# Antibody variants against a bacterial ArsR family regulator

The target is a bacterial transcriptional regulator of the ArsR family.

Target sequence: METQDVVRALSALAHESRLTLFRLLVARGPSGMAAGDIAKAIGVGPTAMSFHLKELDRAGLLRSWRDGRYIRYAVQVEGVRALLTYLTEDCCGGHPELCGEGWQPDRNLECVCEGEERHD

Starting antibody Fv, numbered sequentially along each chain: VH: QVQLQQSGPRLVRPSQTLSLTCAISGDSISNEDYVWSWIRQSPSRGLEWLGRTYGFGGTENDYAVSVKSRITVNPDTSRNQFTLQLNSVTPEDTALYYCARGDYDDGADTFDYWGQGTLVTVSS VL: QSALTQPASVSGSPGQSITISCTGTSSDVGNDRVYSWYQQHPDKAPKVLLYDDSERASGVSSRFSGSKSGNTASLTISGLQAEDQADYHCSSDLNIYTTVFGGGTKLTVL

Modelled complex:
Amino acid sequence: METQDVVRALSALAHESRLTLFRLLVARGPSGMAAGDIAKAIGVGPTAMSFHLKELDRAGLLRSWRDGRYIRYAVQVEGVRALLTYLTEDCCGGHPELCGEGWQPDRNLECVCEGEERHD
Amino acid sequence: QVQLQQSGPRLVRPSQTLSLTCAISGDSISNEDYVWSWIRQSPSRGLEWLGRTYGFGGTENDYAVSVKSRITVNPDTSRNQFTLQLNSVTPEDTALYYCARGDYDDGADTFDYWGQGTLVTVSS
Amino acid sequence: QSALTQPASVSGSPGQSITISCTGTSSDVGNDRVYSWYQQHPDKAPKVLLYDDSERASGVSSRFSGSKSGNTASLTISGLQAEDQADYHCSSDLNIYTTVFGGGTKLTVL
Repeated sequence: METQDVVRALSALAHESRLTLFRLLVARGPSGMAAGDIAKAIGVGPTAMSFHLKELDRAGLLRSWRDGRYIRYAVQVEGVRALLTYLTEDCCGGHPELCGEGWQPDRNLECVCEGEERHD
Repeated sequence: QVQLQQSGPRLVRPSQTLSLTCAISGDSISNEDYVWSWIRQSPSRGLEWLGRTYGFGGTENDYAVSVKSRITVNPDTSRNQFTLQLNSVTPEDTALYYCARGDYDDGADTFDYWGQGTLVTVSS
Repeated sequence: QSALTQPASVSGSPGQSITISCTGTSSDVGNDRVYSWYQQHPDKAPKVLLYDDSERASGVSSRFSGSKSGNTASLTISGLQAEDQADYHCSSDLNIYTTVFGGGTKLTVL
């Protein structure tokens, strides 16, 4: 993931409504939610909601598909993992304290040390 | 009672910038229920959606792939209007240009109010 | 080249029913497009007839109806009248960012 892609992703998340909807979709999982249901949940009108969803989709943080007359959105897991990997990949370079001692070995977030791949 | 009134030059030379204005009455460009679009019509290509602006949101607009390298749509909340700028025009940009209000939901536009149209000719 | 294909022209006699088709291809968001229909008389701006495949806009006669099967939308005009002679345009989303129109259909009332 290039630095410019990371800046785009962080900029897309830097908004209260977009953070709220993103966390809602994280909790919902891979089946996602229809745009209208997201709008109701966070109290935003349909046109403004469609704008926010497109900002996150354009940044590679969401994926979308048509479900009948509605568009559904879910978290783009690969995009989120790439962002978090970029932010944390240097923790093992002598300063692992930035990743914290409480990190569990899981598939989402992990301090990558030399010669180790966390998602493959 | 929503009305869209268009203005701008009708003749533009090749390589110049086509610039049109759409003034809104009976509604606000900042109305969060609507988006504001430019659409053009030519005998060879029919109706062609060019792009939209969100008036109420940030600066991220949506543009048709065919023009996105040359187009800018700017809202002006102080004048309750929005503009089209299309750079580097060619004779193929000769068309009847419309502005329109859209009811935008789930990726679909419904254009309920249209301007009167402006025939723009691109020729030397 | 439009992503929506319409017949170039259709014709009918007063009192008949006619149908205009609009066929799309796959979009970035899938195959289930949402269609709108516009009527345009000569020298006038388009006017919305139908949205959400089949919902009539305010003030539109019930003679205008819409349906969709797969990626093909249909506009049906029943009880054809002389004033129905116009161009008809369909539109749909191409993806979540962009909208596209069909090439248009000229309806001639004989």

All structures and binding outcomes here are computed predictions, not laboratory measurements.

## 1. Heavy Asp105 and light Val34

The first variant has arginine in place of heavy Asp105, which rests against target Pro46, and proline in place of light Val34, which contacts target Arg69. The pair is predicted to boost binding over the start, so this variant becomes the reference, the best design so far and the basis for comparison.

Arginine keeps the Pro46 contact, proline only grazes Arg69, and the antibody backbone gains hydrogen bonds to target Ser50 and Arg66. The loops may sit better, though neither replacement can be credited alone.

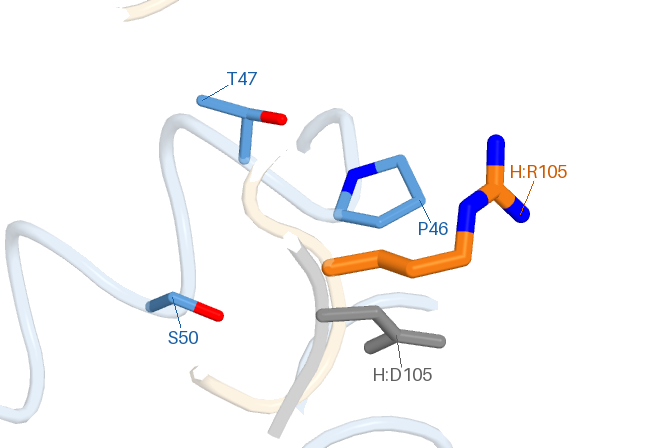
Arginine (orange) in place of heavy Asp105 (gray), with target Pro46, Thr47 and Ser50 (blue). Dashes in these pictures mark polar contacts in a single prediction; the text goes by what most predictions agree on, which may be fewer bonds.

## 2. Heavy Asp106

Asparagine goes in place of heavy Asp106, which hydrogen-bonds to target Gly36 and Ser50. Predicted binding is essentially unchanged, and aspartate stays.

Asparagine bonds instead to the backbone of target Arg69 and Ile71, apparently an even trade.

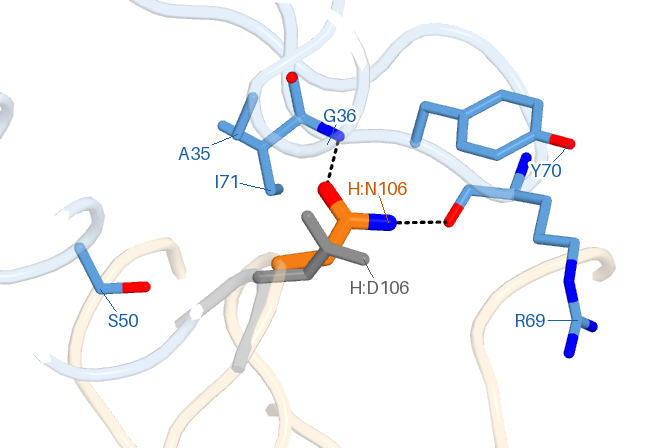
Asparagine in place of heavy Asp106, with target Gly36, Ser50, Arg69 and Ile71.

## 3. Heavy Glu60

Serine stands in place of heavy Glu60, which forms salt bridges with target Arg8 and Arg58 and a backbone hydrogen bond to target Lys54. The replacement is computed to be favorable and joins the reference.

Serine hydrogen-bonds to target Lys54, Glu55 and Arg58. A small, neutral hydroxyl probably suits this mixed-charge patch better than a carboxylate, which Glu55 would repel.

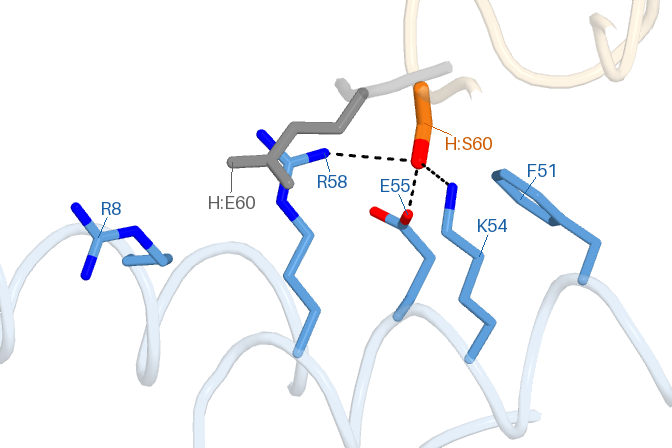
Serine in place of heavy Glu60, with target Arg8, Lys54, Glu55 and Arg58.

## 4. Heavy Tyr34 and Asp106

This variant puts glutamine in place of heavy Tyr34, which brushes target Thr47, and threonine in place of heavy Asp106, which bonds to the backbone of target Gly36. It is predicted to diminish binding and is set aside.

Glutamine remains peripheral, while threonine lies against target Ala35. Losing the Gly36 bond without the substitutes asparagine makes may be the cost, although glutamine could contribute.

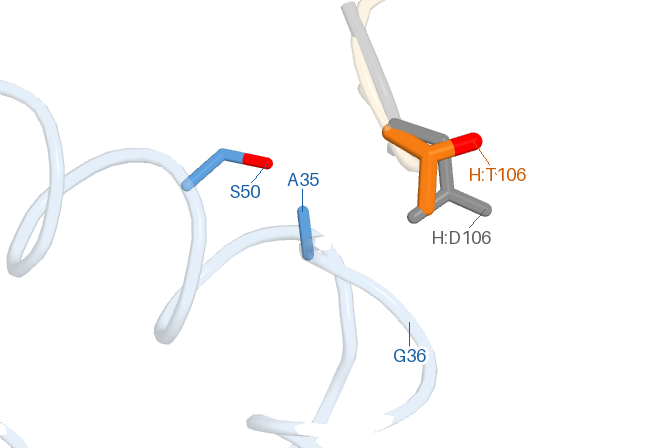
Threonine in place of heavy Asp106, with target Ala35, Gly36 and Ser50.

## 5. Light Asp32 and Asp93

Asparagine comes in place of light Asp32, which touches target Gly68, and glutamate in place of light Asp93, which holds target Arg66 by a salt bridge and a backbone hydrogen bond. The result is computed to be strongly unfavorable, so the reference stands.

Asparagine adds contacts with target Arg69. Glutamate keeps the salt bridge, but both it and light Asp28 lose backbone bonds to Arg66, suggesting that the longer acid disturbs this site.

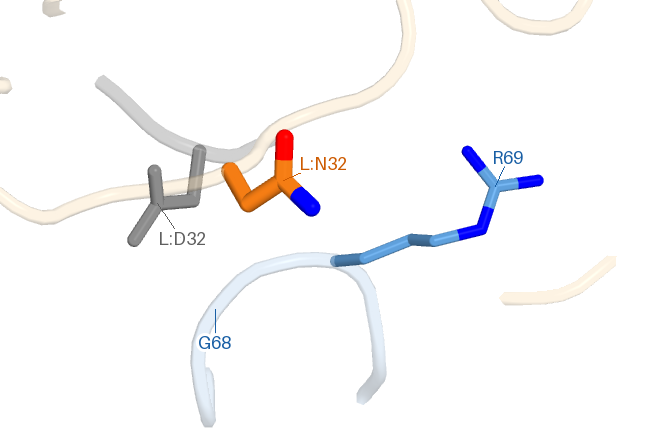
Asparagine in place of light Asp32, with target Gly68 and Arg69.

## 6. Heavy Asp103 and light Tyr97

Here glutamine is in place of heavy Asp103, which skims target Thr47, and aspartate in place of light Tyr97, which leans on target Lys54 and hydrogen-bonds to target Asp57 and Tyr73. Together they are predicted to diminish binding, and neither is kept.

Glutamine makes no lasting contact. Aspartate forms a salt bridge with Lys54, which probably cannot repay the loss of tyrosine's ring and hydrogen bonds.

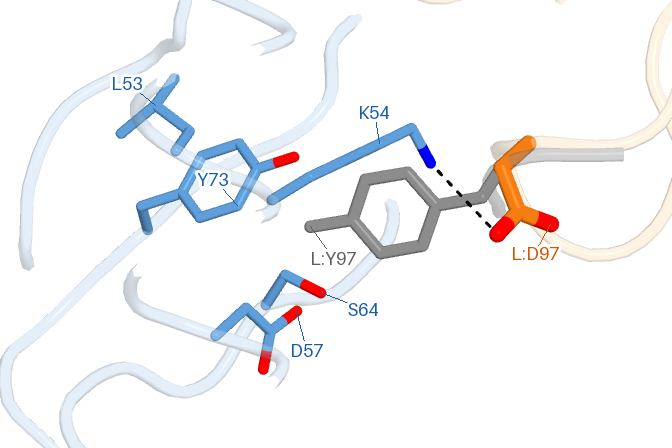
Aspartate in place of light Tyr97, with target Lys54, Asp57 and Tyr73.

## 7. Heavy Phe56 and light Asp93

Tyrosine goes in place of heavy Phe56, which covers target Thr47, Ala48 and Phe51, and threonine in place of light Asp93, the partner of target Arg66. Computed to be highly unfavorable, the pair is dropped.

Tyrosine retains only Phe51, and threonine hardly reaches Arg66. Reduced packing, the missing salt bridge or both could be responsible.

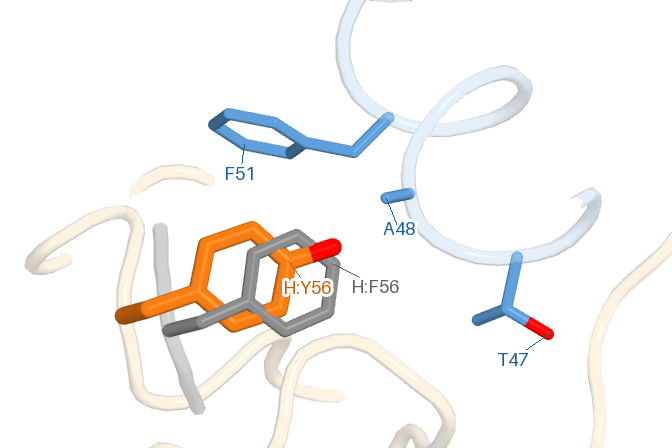
Tyrosine in place of heavy Phe56, with target Thr47, Ala48 and Phe51.

## 8. Heavy Glu32 and Asp103

The replacements are lysine in place of heavy Glu32, whose backbone bonds to that of target Ala48, and threonine in place of heavy Asp103, at the edge of target Thr47. They are computed to be unfavorable and are discarded.

Both positions keep their contacts, offering no direct explanation. The cause may be indirect, since heavy Tyr54 and Asp62 lose packing against target Lys54.

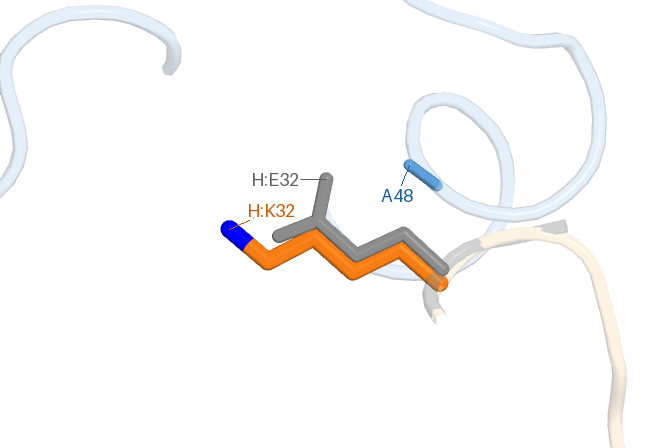
Lysine in place of heavy Glu32, with target Ala48.

## 9. Light Asp93 and Ile96

Glutamate returns in place of light Asp93, which pairs with target Arg66, now alongside proline in place of light Ile96, which nestles against target Ser64, Trp65 and Ile71. This variant is predicted to diminish binding sharply, leaving the reference as it is.

Both new residues merely brush Ile71, and the salt bridge disappears. Proline may distort the loop while also removing hydrophobic contact.

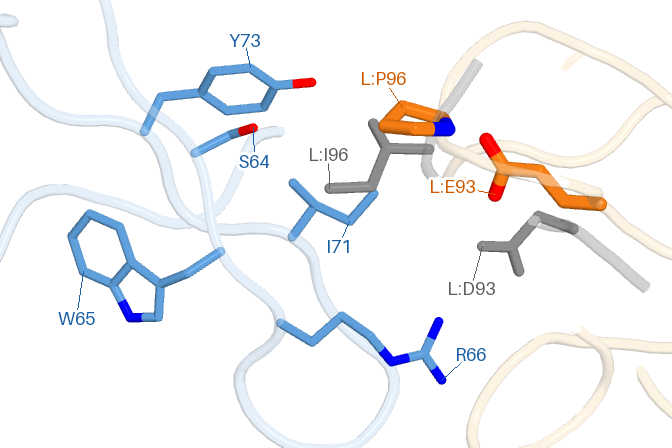
Proline in place of light Ile96 and glutamate in place of light Asp93, with target Ser64, Trp65, Arg66 and Ile71.

## 10. Heavy Tyr104 and Arg105

Glutamate stands in place of heavy Tyr104, which lies against target Ser50 and bonds through its backbone to target Thr47 and Ser50. Isoleucine goes in place of heavy Arg105, beside target Pro46. The combination is predicted to boost binding, and both replacements enter the reference.

Glutamate keeps the Thr47 bond, hydrogen-bonds to Ser50 and adds a salt bridge with target Lys54, while isoleucine preserves the Pro46 contact. The new charge pair is a plausible reason, though this variant cannot separate the two replacements.

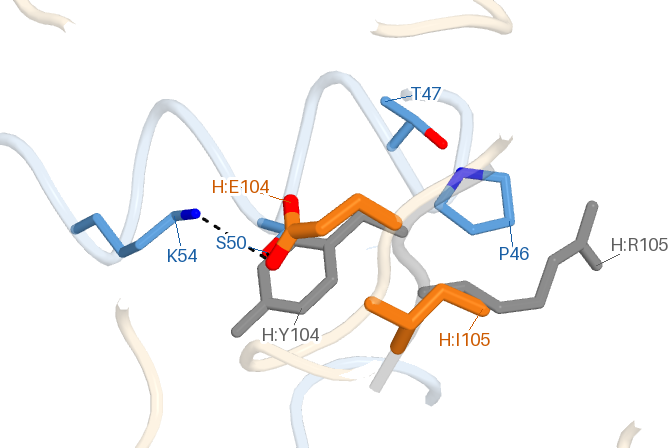
Glutamate in place of heavy Tyr104 and isoleucine in place of heavy Arg105, with target Pro46, Thr47, Ser50 and Lys54.

## 11. Light Asp28 and Asp52

This variant has tyrosine in place of light Asp28, whose backbone bonds to target Arg66, and glutamate in place of light Asp52, salt-bridged to target Arg69. The computed effect is about neutral, so both aspartates remain.

Tyrosine exchanges the hydrogen bond for packing against target Arg66 and Ile71, and glutamate maintains the bridge. Gains and losses seem to balance.

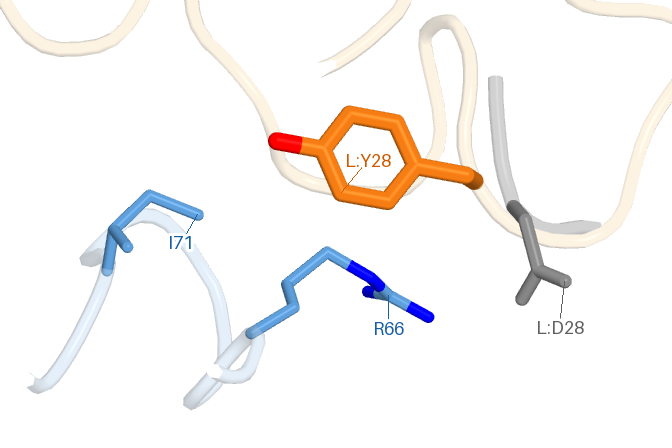
Tyrosine in place of light Asp28, with target Arg66 and Ile71.

## 12. Light Val29 and Tyr97

Isoleucine comes in place of light Val29, which grazes target Arg66, and glycine in place of light Tyr97, now engaging target Lys54, Asp57 and Arg58. Predicted to diminish binding greatly, neither is carried forward.

Isoleucine has no stable contact, and glycine scarcely meets Lys54. Removing tyrosine's ring and hydroxyl is the likelier cause, and the salt bridge from heavy Glu104 also vanishes.

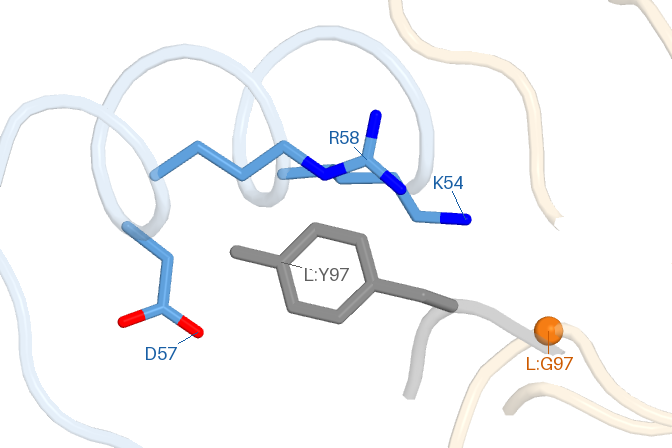
Glycine in place of light Tyr97, with target Lys54, Asp57 and Arg58.

## 13. Heavy Gly107 and light Arg33

Leucine goes in place of heavy Gly107, which just reaches target Ser50, and histidine in place of light Arg33, which lies along target Arg66, Arg69 and Ile71 and bonds to the Arg69 backbone. The variant is computed to be very unfavorable, and the reference holds.

Leucine meets Ile71, but heavy Ile105 and Asp106 lose contacts, perhaps through crowding. Histidine touches only Arg66, so arginine's reach may be worth having despite the nearby positive charge.

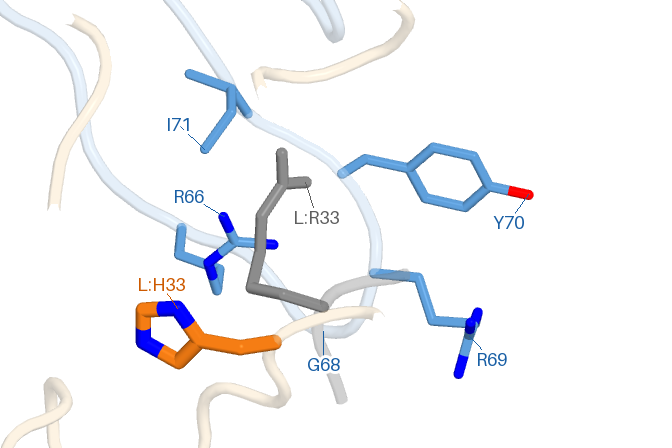
Histidine in place of light Arg33, with target Arg66, Arg69 and Ile71.

## 14. Heavy Ile105

Arginine returns in place of heavy Ile105, which rests on target Pro46. Predicted binding stays about level, and isoleucine is retained.

Arginine makes the same contact. Because this reversal matters so little, the gain in variant 10 probably comes from heavy Glu104.

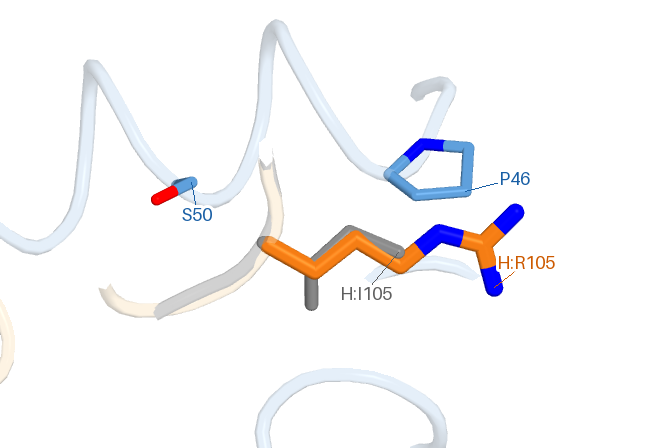
Arginine in place of heavy Ile105, with target Pro46 and Ser50.

## What the target wants from a binder

Variant 10 is the best overall and is predicted to bind far better than the start. It carries heavy Ser60, Glu104 and Ile105, and light Pro34.

Final sequence: VH: QVQLQQSGPRLVRPSQTLSLTCAISGDSISNEDYVWSWIRQSPSRGLEWLGRTYGFGGTSNDYAVSVKSRITVNPDTSRNQFTLQLNSVTPEDTALYYCARGDEIDGADTFDYWGQGTLVTVSS VL: QSALTQPASVSGSPGQSITISCTGTSSDVGNDRPYSWYQQHPDKAPKVLLYDDSERASGVSSRFSGSKSGNTASLTISGLQAEDQADYHCSSDLNIYTTVFGGGTKLTVL

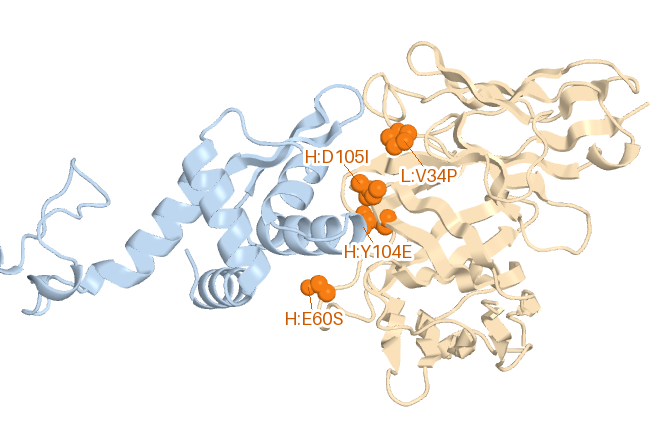
The final complex, with the target pale blue, the antibody pale orange and side chains that differ from the start as orange spheres.

Along the target's helix from Pro46 to Arg58, the predictions favor an acid at heavy 104 to pair with target Lys54, and a small hydroxyl at heavy 60 beside target Glu55. Heavy Asp62 adds salt bridges, and the rings of heavy Tyr54 and Phe56 cover target Phe51. Light 97 appears to need tyrosine's combination of packing and hydrogen bonding, whereas heavy 105 accepts isoleucine or arginine.

Around target Arg66 to Ile71, the favored design has acids at light 52 and 53 facing target Arg69, a long arginine at light 33 and a hydrophobic isoleucine at light 96. Light Asp93 seems worth keeping: although it is not among the final contacts, every variant replacing it is computed to be strongly unfavorable.

The predictions also argue against removing the ring at light 97, putting proline at light 96 or adding bulk at heavy 107. All these cautions come from paired replacements, so each position's share remains uncertain.